Q: The target is ketopantoate hydroxymethyltransferase: MINQSFINDVATYIEQRISSVRINNSYVIDNFVVKEVQECCVAMEILVPHGSVDTITVIDLLDENGKVISTNDVVVPITSDTVILQSFEVMEG

The starting design is a 94-residue minibinder: QETEFELIADKDAQDGVLYIFQFIFIEDENGDLVFLPATTFRFEVEKIEDNGEPARVRMRARVVERREEELDEELEERVERARRRFERIRRRRQ

In silico complex, binder last:
Amino acid sequence: MINQSFINDVATYIEQRISSVRINNSYVIDNFVVKEVQECCVAMEILVPHGSVDTITVIDLLDENGKVISTNDVVVPITSDTVILQSFEVMEG
Amino acid sequence: QETEFELIADKDAQDGVLYIFQFIFIEDENGDLVFLPATTFRFEVEKIEDNGEPARVRMRARVVERREEELDEELEERVERARRRFERIRRRRQ
């Protein structure tokens, strides 16, 4: 049985590993509006400016060395400055 | 993708299974949060100390499954919990 302190430590680890967000393999955002841990949960918010890309098709999370931690394929047309919110919730199985 | 990681834990930590749920939302022009598909990662966690009992032990978490989730009633409850979390964070920043 995995204890709660370990669960919280995993959430902290995830938050600390994530250093930037890369959009469409090209546009990199490293200034987060929100990047925090609340118990077993990571919460992140970034702003994608209008004009950076026409449509968001790939969202990558990168570590400090630029290695991909996670990647998601999406389809989000950008018509104005767009806020992306991401969270990770850690749970015992 | 990341396949494993190690953390130091208290010596009474035990092996087990860990789930990490990833949710992504886009805020539209009206301020409404539009949910994108969720991703679930399942990890097996094991103690890797083999010859001693230090005050702390090293634990390895290794991903054994990655799944993109389709929206259903159970997932909607988790999504709504995440949405409420962001709303609380934003209120604190006002």

How does it sit?

A: Its second strand pairs with the target's 83–93 stretch, its first strand lies against the target's N-terminal helix, and its own helix covers the target's sheet. Structures and outcomes here are all computed, not measured, with each effect drawn from comparing predicted interfaces.

Q: Binder loop residue N51 has no lasting target contact. Is the N51D variant predicted to be a stronger or weaker binder than the start?

A: Neither, about on par. The aspartate also makes no steady contact, so its charge probably goes unfelt. The start remains the incumbent, the design each variant builds on.

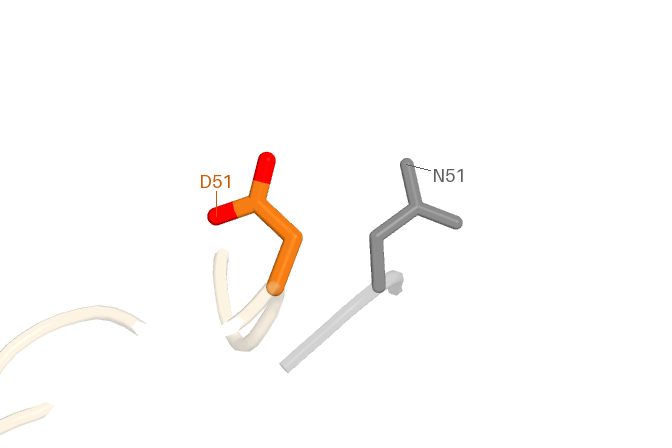
N51D, with the old side chain gray and the new orange; target residues, blue elsewhere, are too distant to draw. Here and below, any dashes link polar atoms that lie close in one sampled model; a bond that most other predictions lack is treated as absent in the text.

Q: Binder F25 pairs backbones with target L85 and leans on it, while R93 rests on target V34. After F25M and R93H, is modelled binding more or less avid?

A: Apparently neither, so the incumbent stays. M25 keeps both interactions, plausibly because backbone pairing needs no ring. H93 only grazes target E36.

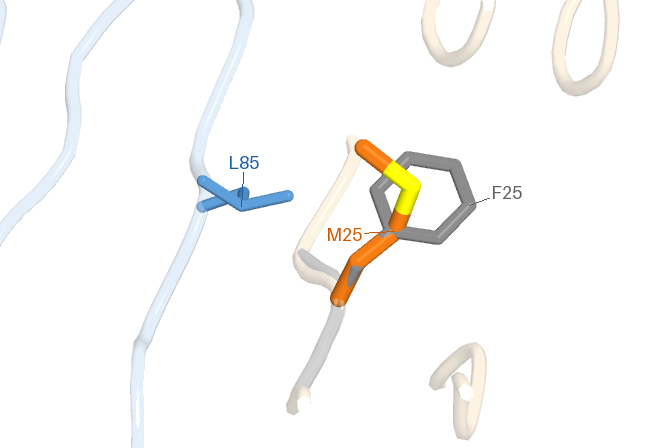
F25M beside target L85.

Q: Binder R85 touches target C41, and R93 target V34. Up, down or flat: predicted binding after R85Y and R93P?

A: Flat, and neither is kept. Y85 meets target Q38 and A43 instead, while P93 loses contact, suggesting that the helix tip contributes little.

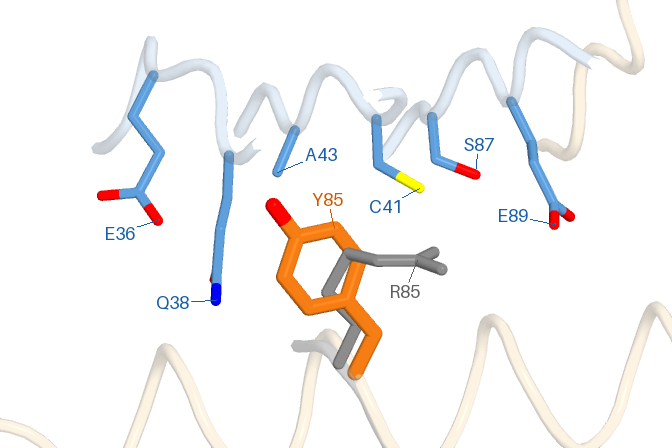
R85Y with target Q38, C41 and A43.

Q: Binder L7 lies against target F6, D9, V10 and Y13, and R85 against target C41. What's the computed verdict on L7V with R85Y?

A: Indifferent: no real change, so the incumbent holds. The shorter V7 reaches only target F6, while Y85 covers target Q38, C41 and A43. Losses and gains may cancel.

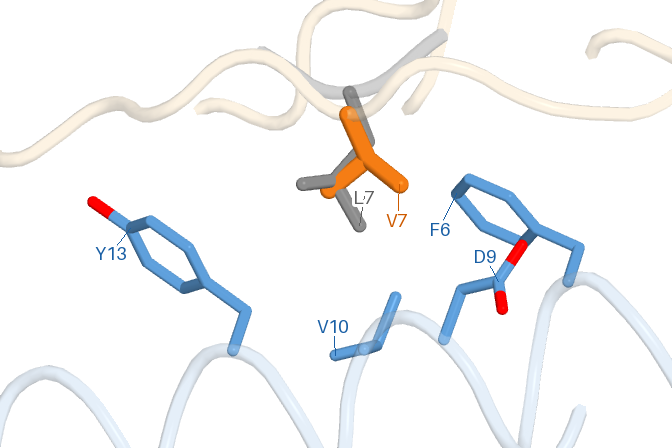
L7V with target F6, D9, V10 and Y13.

Q: Binder F41, on the third strand, has no stable target contact. Does F41Y represent a predicted improvement?

A: Yes, and it becomes the incumbent. Y41 just brushes target S70, whose polar side chain may suit the added hydroxyl, and binder Q1 gains a hydrogen bond to the backbone of target I69. So light a touch hardly explains the gain.

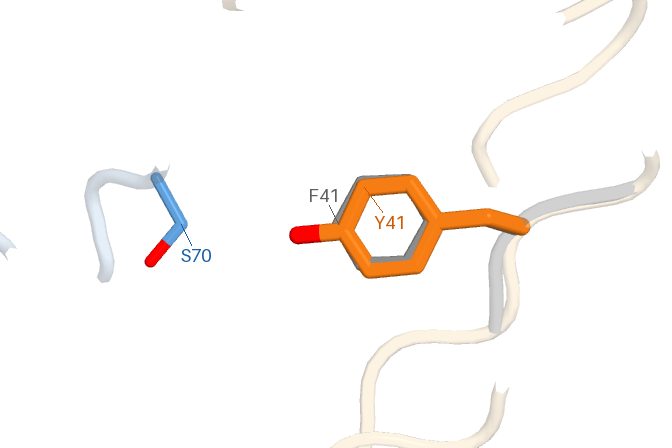
F41Y beside target S70.

Q: Binder L7 sits on the target helix, and R66 hydrogen-bonds to the backbone of target T71. Is the variant with L7F and R66K expected to be stronger or weaker than the incumbent?

A: Weaker, so it is dropped. K66 keeps that bond, but F7 loses target D9, and binder E2 loses its salt bridge to target R17. The ring may be too bulky, though neither substitution is isolated.

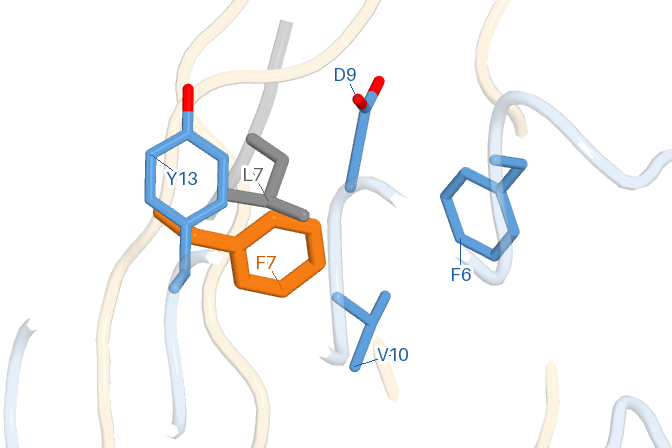
L7F with target F6, D9, V10 and Y13.

Q: Binder helix residue R81 forms a salt bridge with target E89. After R81G, is predicted binding more or less avid?

A: Apparently neither, and R81 stays. Glycine gives up the bridge, which is perhaps worth little because water competes for both charges.

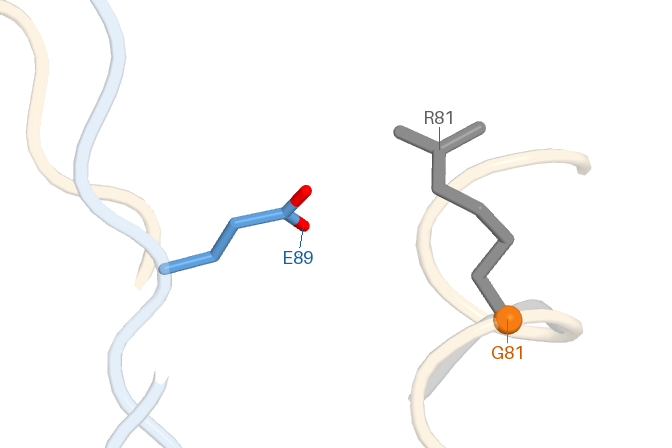
R81G beside target E89.

Q: On neighbouring binder strands, I24 touches target N72 and Q86, and P37 touches target V74. Up, down or flat: modelled binding after I24T and P37L?

A: Up, and both carry forward. T24 hydrogen-bonds to target Q86, and L37 settles against target N72. A hydroxyl plausibly suits this amide-lined patch better than isoleucine does, but either substitution could be responsible.

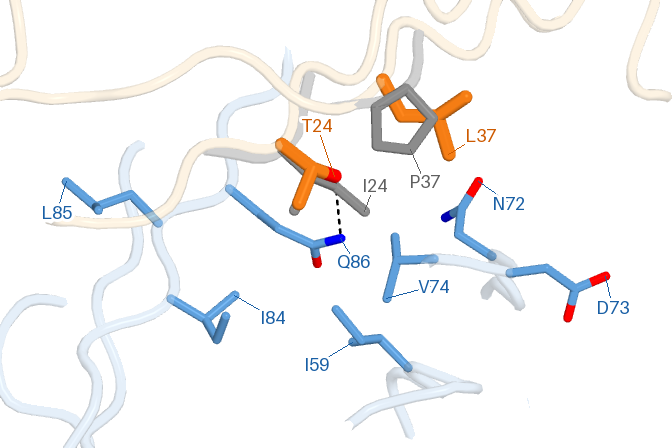
I24T and P37L with target N72, V74 and Q86.

Q: Binder Q22 hydrogen-bonds to target S70, N72 and Q86 and rests on target F88, while R90 forms a salt bridge with target E45. What's the predicted verdict on Q22I with R90M?

A: Unfavorable: weaker binding is expected, so both are discarded. I22 retains only target F88, and M90 skims target E45 and L85. These nonpolar side chains cannot replace the hydrogen bonds or the charge pair, and either loss may matter.

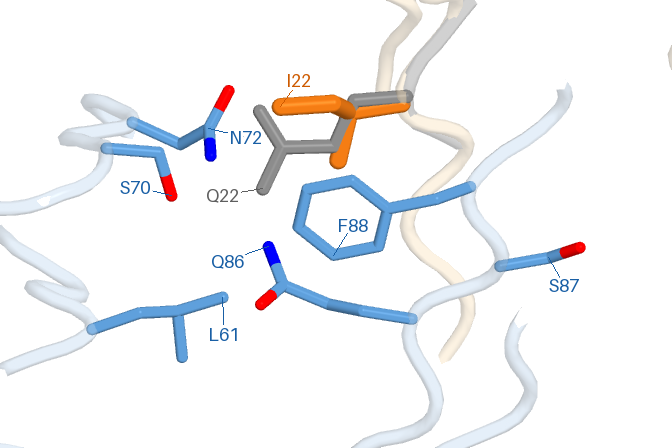
Q22I with target S70, N72, Q86 and F88.

Q: In the incumbent, neither binder E2, in the N-terminal loop, nor R56, on the fourth strand, holds a target contact. Do E2I and R56K improve computed binding?

A: Yes, and this variant takes over. Binder I2 lies against target I69 and pairs backbones with it, while binder Q1 pairs with target V68. K56 still makes no steady contact. Isoleucine's preference for extended backbones may help the terminus dock, though its effect is not isolated.

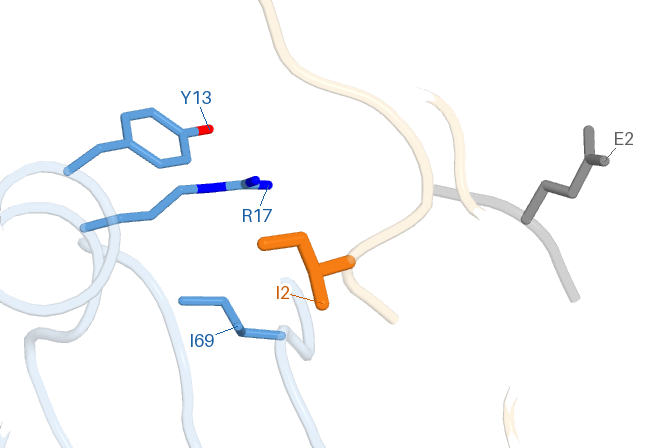
E2I with target Y13, R17 and I69, the old binder laid onto the new pose.

Q: Binder L7 still covers target F6, D9, V10 and Y13, while loop residue A13 has no steady partner. Is the variant with L7E and A13Q predicted to be stronger or weaker?

A: Weaker, so the incumbent stands. Neither new residue holds on to the target, and the binder's N-terminal pairing disappears. A likely contributor is that glutamate suits neither the hydrophobic patch nor the negative charge of target D9.

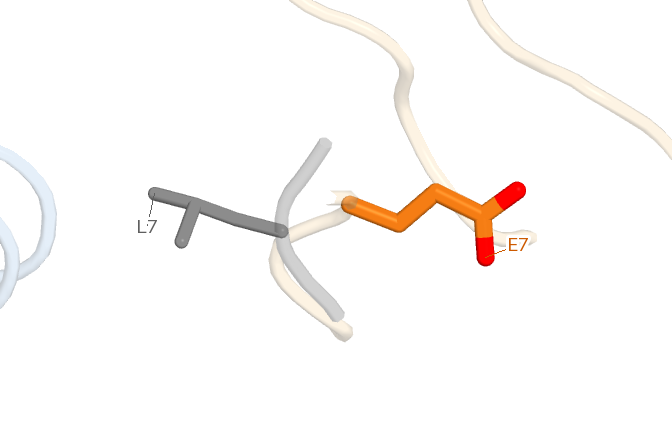
L7E, the old binder laid onto the new pose, with no target residue near enough to draw.

Q: Binder V17 pairs with target G93, and F86 nestles among target A43, E45, L85, Q86 and S87. After V17E and F86L, is modelled binding more or less avid?

A: Less avid, it seems, and neither is kept. E17 preserves the backbone pairing but loses valine's packing, while L86 no longer reaches target E45 or Q86. Leucine may underfill the site, though the new charge could also cost something.

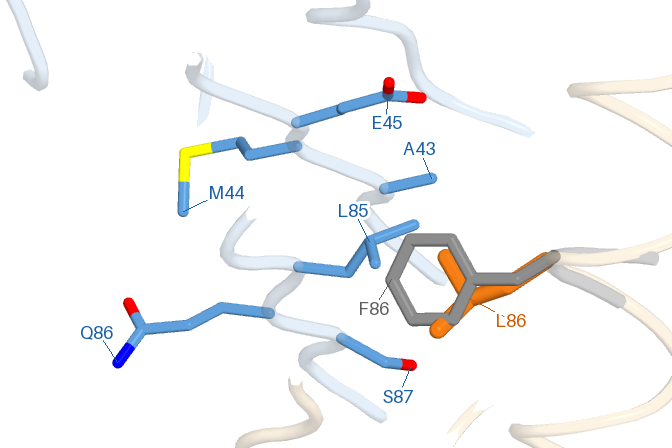
F86L with target A43, E45, L85, Q86 and S87.

Q: Binder Q22 now hydrogen-bonds to target S70 and N72, and E27 pairs with target V83. Up, down or flat: predicted binding after Q22N and E27V?

A: Flat, leaving the incumbent in place. N22 keeps those bonds and adds others to target Q86 and the backbone of target S87. V27 stays paired and also touches target L85. Either amide seems to serve at binder position 22, and the extra contacts bring no evident gain.

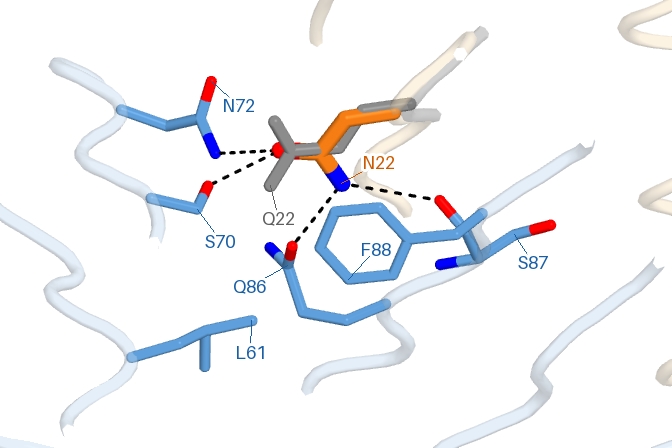
Q22N with target S70, N72, Q86 and S87.

Q: Binder I8 grazes target D9, and R85 rests on target C41. What's the computed verdict on I8R with R85Y?

A: Indifferent, so neither is adopted. R8 likewise only brushes target D9, forming no salt bridge. Y85 spreads over target Q38, C41 and A43, again without apparent benefit.

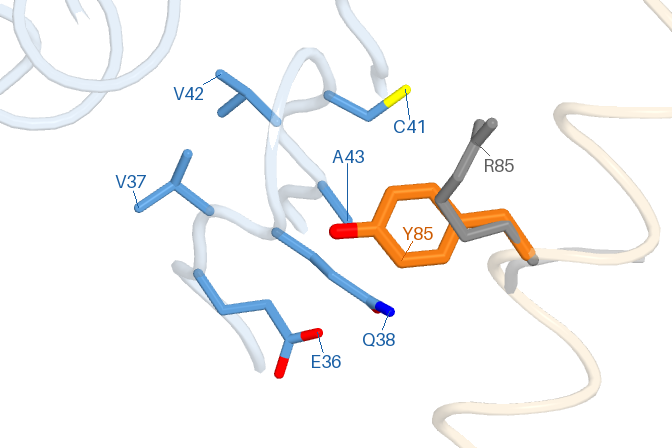
R85Y among target E36, Q38, C41 and A43.

Q: Binder helix residue R78 forms a salt bridge with target E89 and leans on target M91. Is R78K a predicted improvement?

A: No, it is neither better nor worse, and R78 stays. Lysine keeps the packing but loses the bridge. As with R81G, a single bridge to target E89 looks dispensable.

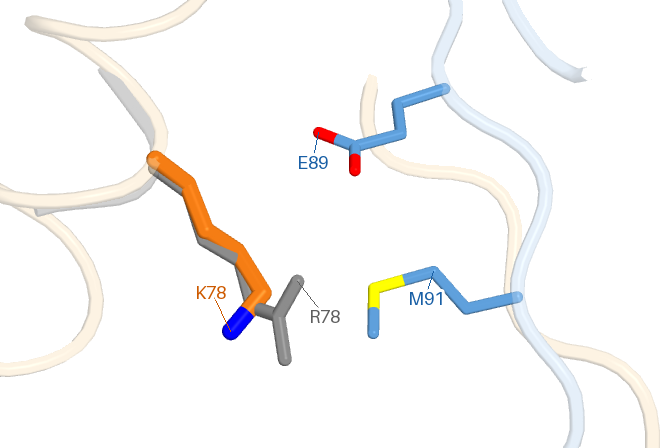
R78K with target E89 and M91.

Q: Binder F23 pairs backbones with target S87. Is the F23H variant expected to be stronger or weaker?

A: Neither, about on par, so F23 remains. Histidine preserves the pairing, presumably because it depends little on the side chain.

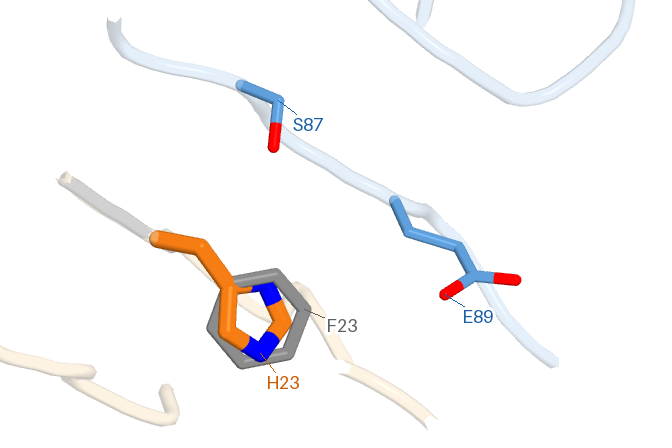
F23H with target S87 and E89.

Q: Which design comes out best overall?

A: The one carrying E2I, I24T, P37L, F41Y and R56K. It is predicted to bind far better than the start, with a confidently modelled interface.

Its sequence is: QITEFELIADKDAQDGVLYIFQFTFIEDENGDLVFLLATTYRFEVEKIEDNGEPAKVRMRARVVERREEELDEELEERVERARRRFERIRRRRQ

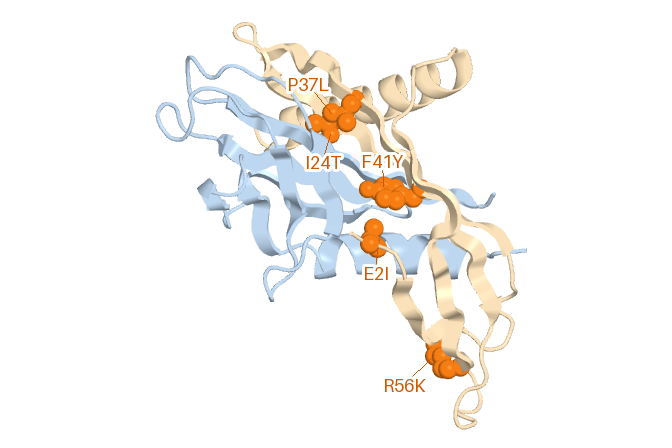
The final complex, target pale blue and binder pale orange, with side chains that differ from the start as orange spheres.

Q: What does this target want from a binder?

A: The predictions favor backbone pairing between binder residues 17–27 and the target's 83–93 stretch, with some side-chain freedom at binder positions 23, 25 and 27. Around it, they favor nonpolar packing: binder L18 and I20 near target V90, an aliphatic residue at 7 against the target helix, phenylalanine at 86 on the target sheet, and isoleucine at 2 beside target I69. Facing target S70, N72 and Q86, they favor polar groups: an amide at binder position 22, threonine at 24 and tyrosine at 41, with leucine at 37 alongside. Among the gains, only the tyrosine's is isolated.

They disfavor variants that put a ring or a negative charge at binder position 7, strip polarity from both 22 and 90, or shrink 86 while charging 17, although each warning rests on paired substitutions.